# Shaping a minibinder for 8-oxo-dGTP diphosphatase

The target is an 8-oxo-dGTP diphosphatase from the Patescibacteria group, and the sequence used may be just one domain of the protein.

Target sequence: MVIKQYPNVAVKIIIKWKDRILIRRHKNGVFDFPGGRMEFGETVLGALKRELKEELSYNLVKEPRFLDVYNYISKNKKRHSVFLNYILVLKNKPILVDKEGAKNLWLTKQEFISKKIIKEREFLDKIFK

The binder is a helical miniprotein of 82 residues.

Starting design: MSEVERLMEELDKIVAELEKNPENRKEIVKKGAKVAEALITELQETELDKEEHRAAAKKLAKFVKKGGYGKSILEAILDALE

This is the structural model for those sequences.
């Protein structure tokens, strides 16, 4: 039996309030944006709604803007993920309740830089514009 | 009267009811949870001015504290007061 491998497709959402962006810090110290793998049969918006409800107890009602696609292939070529990145700009700081043991942090651009959360300077500049 | 204002008033009544009727606490908290959830949803749907947003979050925090909910939801509400 031949097993075909396909890239994972994941949705990520960059949530911005004032000069800050939401980032989640996991127990192992890894930083990640909210989101996750799309399930079979889901729309992109449906996957975003499900992930935000699961991770943050947040009901996504304002439509986020498409930002870009990031194609990630690991150095050993054993992992391949296609990230669909969205951005959501909020007027008011939302009520977010973590449900998965990560810590929700609202960080400035300088804090992203000092903590080395994003290495790609062009992307960092884009999301903090 | 806006939906946010209506829900805030309902939540005030719930808190007052909790103080007056401790023997019915479970049912009052259950009713208040539905009102609080509706108010949170309304805050996510409506771009309020800063003062009204803060007022709603303060009423949510008061109910959550009196209702005996966990520290994490209270902290999330207080964080949103910024």
């Amino acid at each position: 039996m031949v097993i075909k491998q396909y890239p994972n497709v994941a949705v990520k959402i960059i949530i911005k309030w004032k000069d800050r962006i939401l980032i989640r810090r996991h127990k192992n110290g890894v930083f990640d944006f909210p989101g996750g793998r799309m399930e079979f049969g889901e729309t992109v918006l449906g996957a975003l709604k499900r992930e935000l409800k699961e991770e943050l107890s947040y009901n996504l009602v304002k439509e986020p803007r498409f930002l870009d696609v990031y194609n990630y292939i690991s150095k050993n070529k054993k992992r391949h993920s296609v990230f669909l990145n969205y951005i959501l700009v909020l007027k008011n700081k939302p009520i977010l309740v973590d449900k998965e043991g990560a810590k929700n942090l609202w960080l400035t651009k300088q804090e992203f830089i000092s903590k080395k959360i994003i290495k790609e300077r062009e992307f960092l500049d884009k999301i903090f514009k | 009267m806006s939906e946010v204002e209506r829900l805030m008033e309902e939540l005030d009544k719930i808190v007052a009811e909790l103080e007056k009727n401790p023997e019915n606490r479970k049912e009052i908290v259950k009713k208040g949870a539905k009102v609080a959830e509706a108010l949170i949803t309304e805050l996510q749907e409506t771009e309020l001015d800063k003062e009204e947003h803060r007022a709603a979050a303060k009423k949510l925090a008061k109910f959550v504290k009196k209702g005996g909910y966990g520290k994490s939801i209270l902290e999330a509400i207080l964080d949103a007061l910024e």

The site on the target is mostly loops. One stretch, K91 to D98, offers the lysines K91 and K93 and the hydrophobic I95 and V97. Another includes S57, Y58, N59, V61 and K62. K18 and the strand residues W17 and W106 complete the site. The binder faces it with helices 2, 3 and 4 and adjoining loops.

All structures and changes in binding described here are computed, not measured. Each variant is made from the best design so far and compared with it.

## K50L

What happens when K50, in the binder's helix 3, becomes leucine? Predicted affinity is about the same. The lysine sits near the target's K18, positive charge against positive charge, while leucine only grazes the target's N92. The binder's Q44 also gains a hydrogen bond to the target's N59. Removing the like charge is apparently not enough to matter, and the starting design stays.

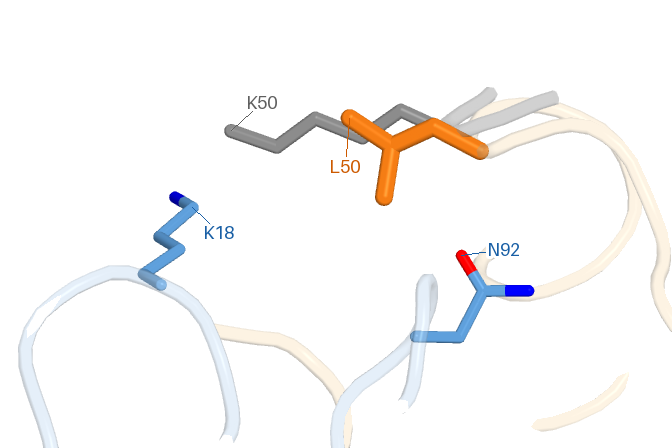
K50L beside the target's K18 and N92, with the old side chain in gray, the new one in orange and target residues in blue. In every panel, a dashed line is a polar contact in that particular model; only those that persist from model to model count as bonds in the text.

## A76D

How does the binder fare with aspartate in place of A76, in helix 4? Computed binding goes down. The alanine rests against the target's V97, and with aspartate the binder has no reliable placement. A charge pressed against a hydrophobic side chain is a plausible cause, as is the added size. A76 stays.

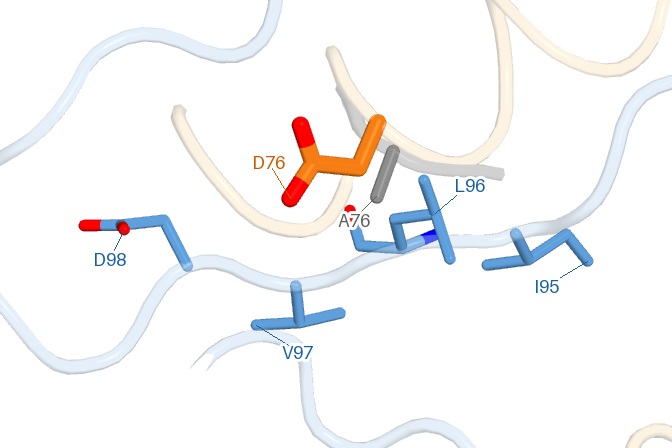
A76D with the target's I95, L96, V97 and D98.

## K26E

Does reversing the charge of K26, in the binder's helix 2, make a difference? Predicted affinity is essentially unchanged. Neither lysine nor glutamate makes lasting contact with the target, so the charge here seems to matter little. The substitution is not kept.

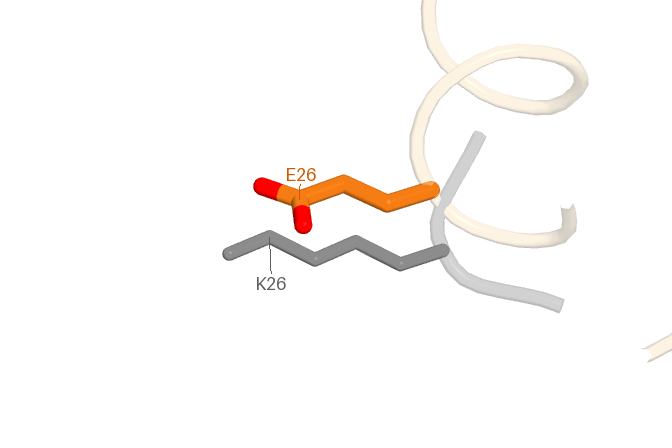
K26E, with no target residue near enough to be drawn.

## Q44Y/L48R/L60W/I73R

What do these four substitutions, spread from helix 2 to helix 4, do together? The variant is predicted to bind worse. Beforehand, the binder's Q44 lies against the target's Y58 and N59 and hydrogen bonds to the N59 backbone. The backbone of L48 bonds to the target's K91 and N92, L60 brushes its I95, and I73 leans on its V97.

The variant has no dependable binding position and is dropped. Larger side chains may crowd the interface, and arginine is a poor partner for valine, but no single substitution can be blamed.

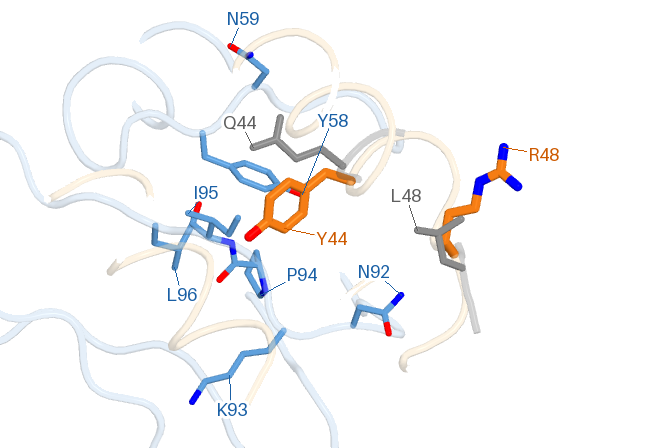
Q44Y and L48R overlaid on the earlier design's pose, with target residues including Y58, N59, N92 and I95.

## A76F

What if the binder's A76 becomes phenylalanine? Predicted affinity is lower. Alanine's contact with the target's V97 gives way to a complex with no well-defined arrangement. Since both a charged and a hydrophobic replacement fare worse, limited room is the simplest inference. Alanine is retained.

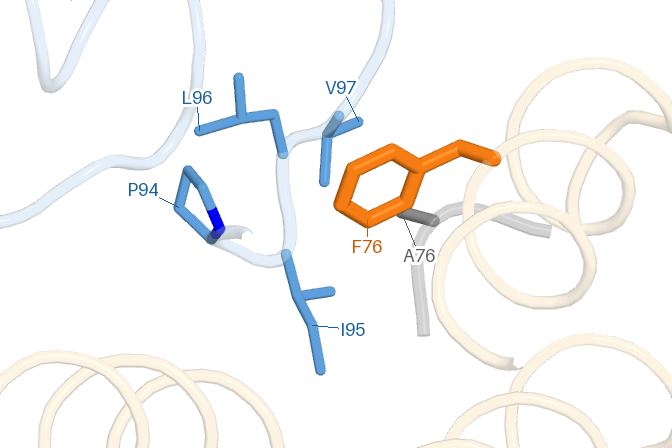
A76F with the target's P94, I95, L96 and V97.

## G70P

How does proline do in place of G70, in the binder's loop before helix 4? Computed binding goes up. Neither residue touches the target consistently, so contacts do not explain the gain. Glycine allows many backbone shapes and proline few, so a stiffer loop may help hold helix 4 in position. G70P is carried forward.

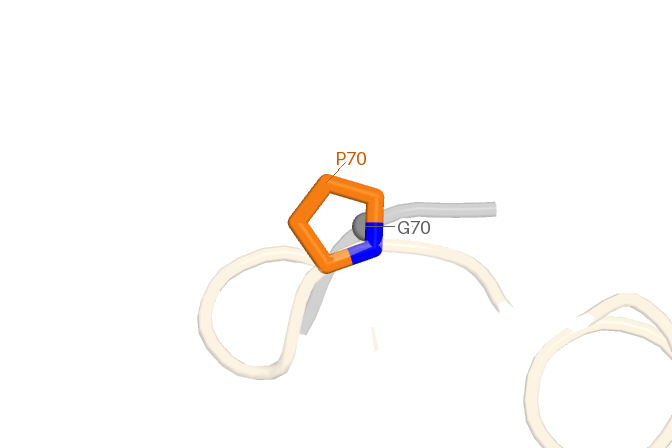
G70P, with no target residue within drawing range.

## E45T

What comes of replacing E45, in the binder's helix 2, with threonine? Predicted affinity is higher. Both residues lie against the target's V61, so the partner is unchanged. Threonine is shorter, uncharged and carries a methyl group, which probably suits a valine neighbor better than glutamate does. E45T joins the best design so far.

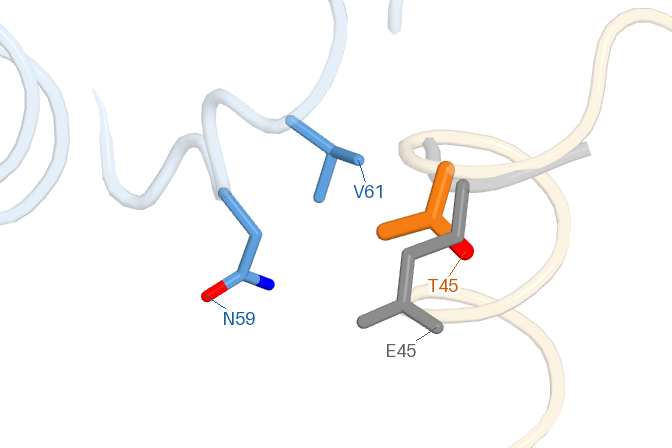
E45T with the target's N59 and V61.

## A80K

What is the effect of lysine at the binder's A80, in helix 4? Computed binding goes down sharply. Alanine fits against the target's I95, whereas the lysine variant finds no convincing way to dock. A long, charged side chain probably cannot be accommodated where a methyl group meets a hydrophobic surface. A80 stays.

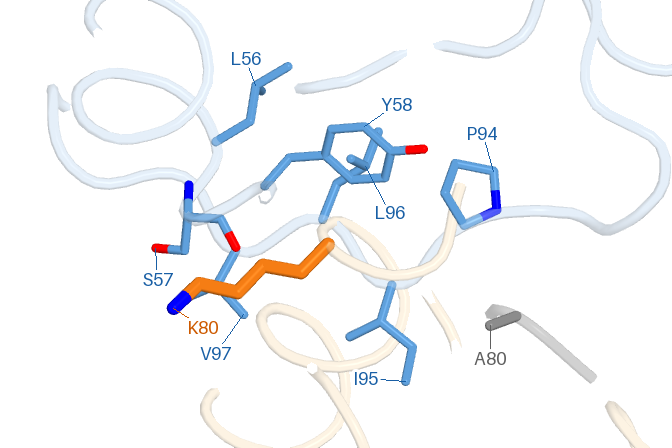
A80K overlaid on the earlier design's pose, with target residues including Y58, P94, I95 and V97.

## L43D/Q44R/H53E/D79N

What follows when these four positions in helices 2, 3 and 4 change at once? The variant is predicted to bind far worse. In the best design so far, Q44 hydrogen bonds to the backbone of the target's S57, N59 and I95, bonds further with N59, and lies against Y58. The binder's L43 skims the target's I95, H53 touches N92 and bonds to the K93 backbone, and D79 forms a salt bridge with K93.

The variant cannot be placed reliably and is discarded. Arginine is unlikely to reproduce glutamine's bonding pattern, though the effects of the four substitutions cannot be separated.

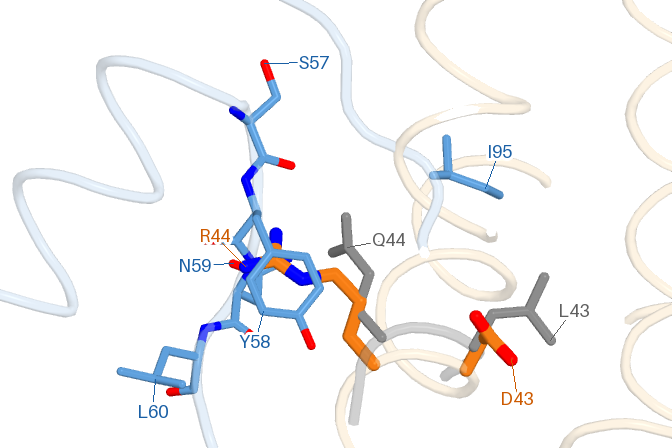
Q44R and L43D overlaid on the earlier design's pose, with the target's S57, Y58, N59, L60 and I95.

## E82Q

Does it matter if the binder's last residue, E82, becomes glutamine? Computed binding goes down. Glutamate rests on the target's W17 and forms a salt bridge with its K93, while glutamine makes only a hydrogen bond to K93. The binder's Q44 also loses its bond to the backbone of the target's I95. In this design the charge pair seems useful, and E82 is kept.

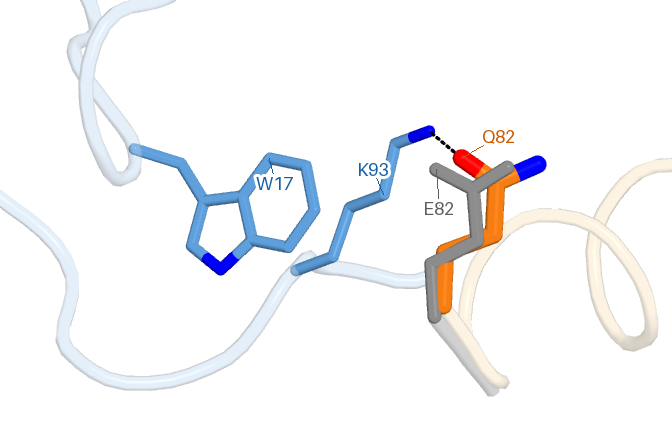
E82Q with the target's W17 and K93.

## Q44N

What happens when the binder's Q44 is shortened to asparagine? Predicted affinity is lower. N44 still bonds to the backbone of the target's I95, touches Y58 and P94, and bonds to Y58 through its own backbone, but the bonds to S57 and N59 are gone.

Other contacts shift too. The binder's E37 pairs with the target's K53, I40 meets I95, and T41 bonds to N59, while the binder's H53 and D79 lose some of their hold on K93. Glutamine's extra carbon appears to give the reach needed to link both target loops, so Q44 stays.

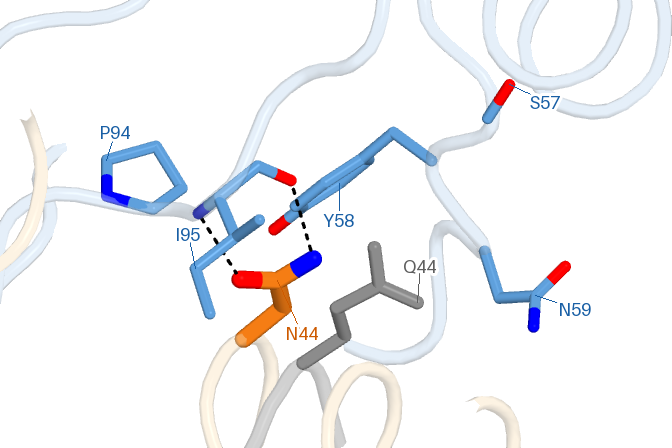
Q44N with the target's S57, Y58, N59, P94 and I95.

## L43G/L48N/A80L/E82M

How does the binder respond to this set, in helices 2 and 4 and the loops after them? Predicted affinity is much lower. Originally L43 lightly touches the target's I95, the L48 backbone bonds to N92, A80 sits on I95, and E82 contacts W17 and K93. The variant has no trustworthy docked position.

Glycine can weaken a helix, methionine cannot form a salt bridge, and leucine at 80 may be too large, as lysine may have been. Any of these could contribute, and none of the set is kept.

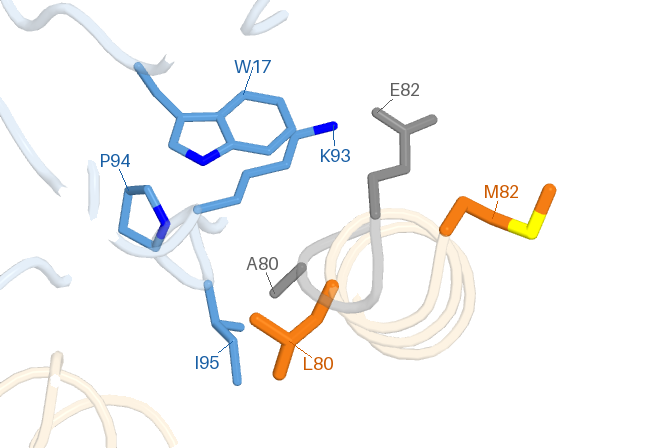
A80L and E82M with the target's W17, K93, P94 and I95.

## I77T

What does threonine do in place of I77, in the binder's helix 4? The variant is predicted to bind worse. Both residues touch the target's I95, but threonine is smaller and more polar and probably covers it less well. The bond from the binder's Q44 to the I95 backbone also disappears. I77 is retained.

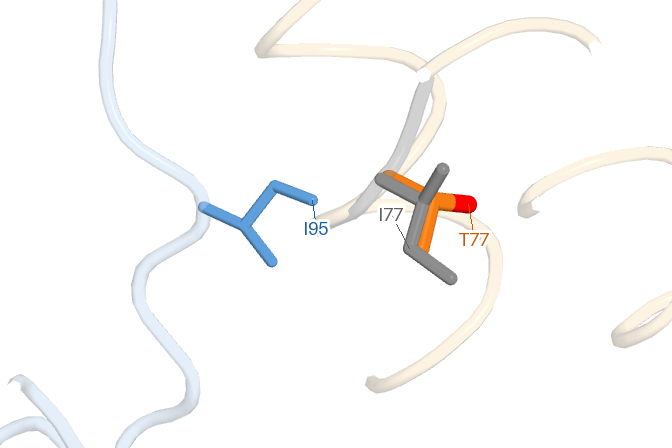
I77T with the target's I95.

## S72N

And if S72, early in the binder's helix 4, becomes asparagine? Computed binding holds about level. Serine has no consistent target contact, and asparagine just reaches the target's V97 and D98. The binder's I40 gains contact with I95 and the D79 backbone bonds to K93, while H53 loses its bond to K93 and D79 its close fit against it. These changes may cancel, and the variant is not adopted.

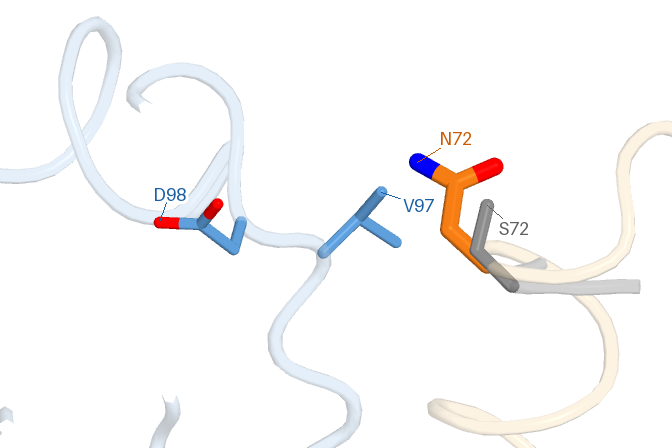
S72N with the target's V97 and D98.

## K50E

What happens when the binder's K50 becomes glutamate? Predicted affinity is much higher. The like-charge encounter with the target's K18 turns into a salt bridge. Because leucine here made little difference, the gain likely comes from creating an attraction more than from removing a repulsion.

The interface also adjusts. The binder's I40 settles on the target's I95 and the D79 backbone bonds to K93. H53 and D79 give up other contacts with K93, and E82 eases away from W17. K50E is carried forward.

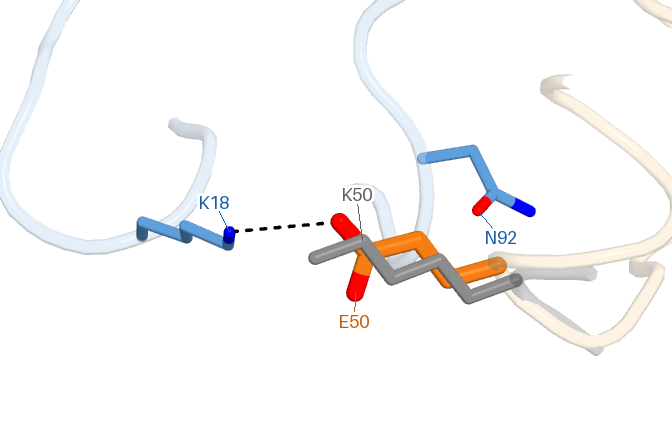
K50E with the target's K18 and N92.

## D49E/S72N/D79N/E82Q

What do these four substitutions, in the loop before helix 3, in helix 4 and at the chain's end, do together? Computed binding goes up. D49 only grazes the target's K91 and N92, whereas the longer E49 forms a salt bridge with K91, although the binder's L48 loses its backbone bond to that lysine. N72 lightly touches the target's V97 and D98. N79 gives up the salt bridge with K93 but keeps the backbone hydrogen bond.

E82Q lowered predicted affinity earlier, but by now E82 makes only glancing contact with the target's W17 and K93, as does Q82, so there may be little to lose. The new salt bridge is a plausible source of the gain, but D49E is never tried alone. All four are kept.

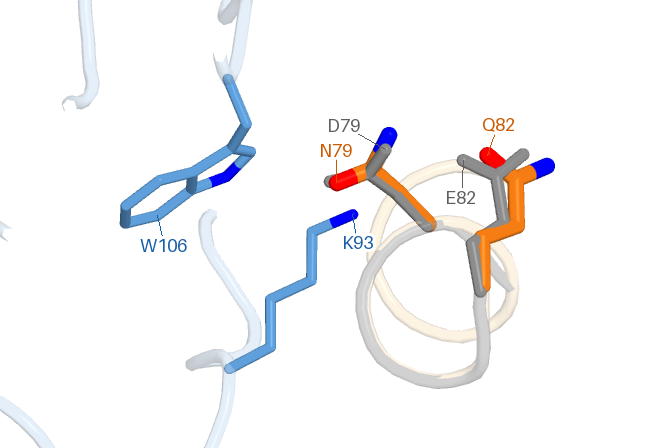
D79N and E82Q with the target's K93 and W106.

## A55K

Does lysine at A55, in the binder's helix 3, change anything? The variant is predicted to bind about as well. Neither side chain engages the target in a sustained way, which likely explains why the added length and charge are tolerated. A55 stays.

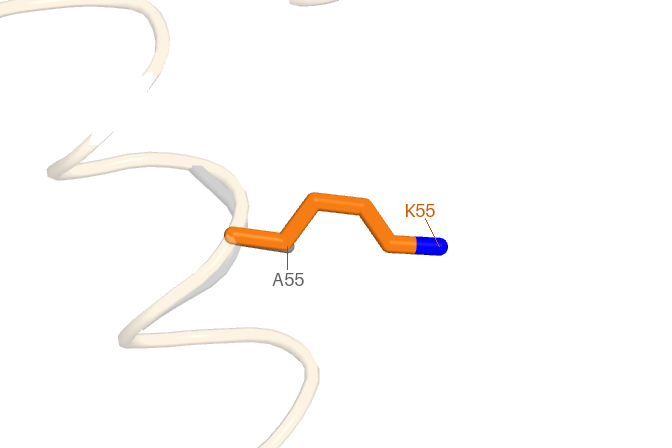
A55K, with no target residue close enough to appear.

## H53S

What results from replacing the binder's H53, in helix 3, with serine? Predicted affinity is lower. Both residues touch the target's N92, and the variant even gains a hydrogen bond from the binder's N72 to the backbone of the target's D98. The contacts alone do not explain the loss, though histidine's ring may fill the space better. H53 is retained.

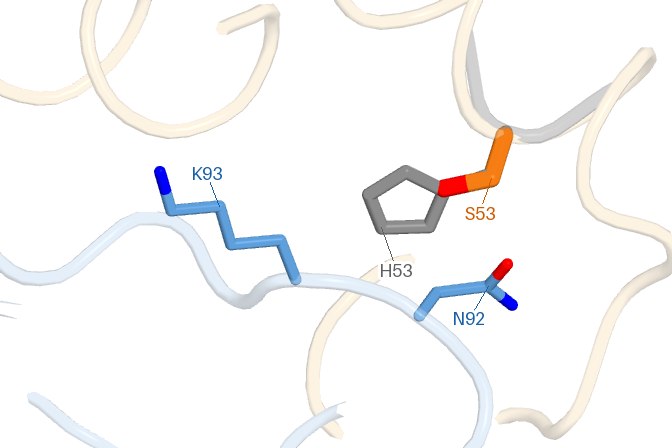
H53S with the target's N92 and K93.

## The resulting design

The best design overall carries E45T/D49E/K50E/G70P/S72N/D79N/E82Q. It is predicted to bind far better than the starting design, with a confidently modelled interface.

Final design: MSEVERLMEELDKIVAELEKNPENRKEIVKKGAKVAEALITELQTTELEEEEHRAAAKKLAKFVKKGGYPKNILEAILNALQ

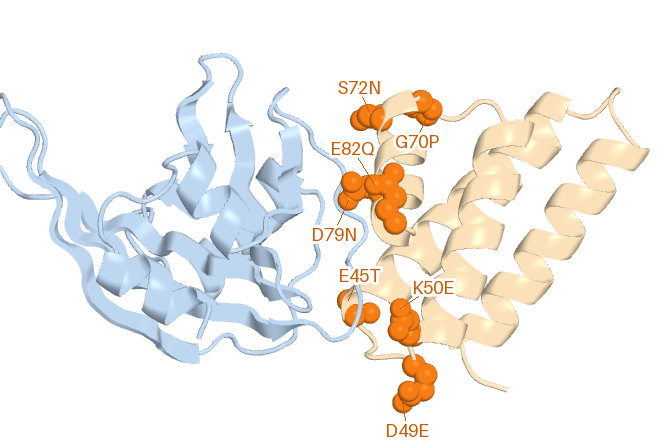
The whole final complex, with the target in pale blue, the binder in pale orange and side chains that differ from the start as orange spheres.

## What this target wants

The predictions favor a close hydrophobic fit around the target's I95 and V97. The binder's I40, I77 and A80 meet I95, and A76 meets V97. Isoleucine is preferred to threonine at 77, and alanine to every larger residue tried at 76 and 80. Glutamine at 44 links the two target loops by hydrogen bonds, threonine at 45 suits the target's V61, and histidine at 53 lies against its N92.

Around this core, the predictions favor glutamates that reach the target's lysines: E50 for K18 above all, with E47 for K62 and E49 for K91. The backbones of the binder's L48 and N79 bond to the target's N92 and K93, and proline is favored at 70, away from the interface. The changes to avoid are bulk or charge at 76 and 80, and shorter side chains at 44, 53 and 77.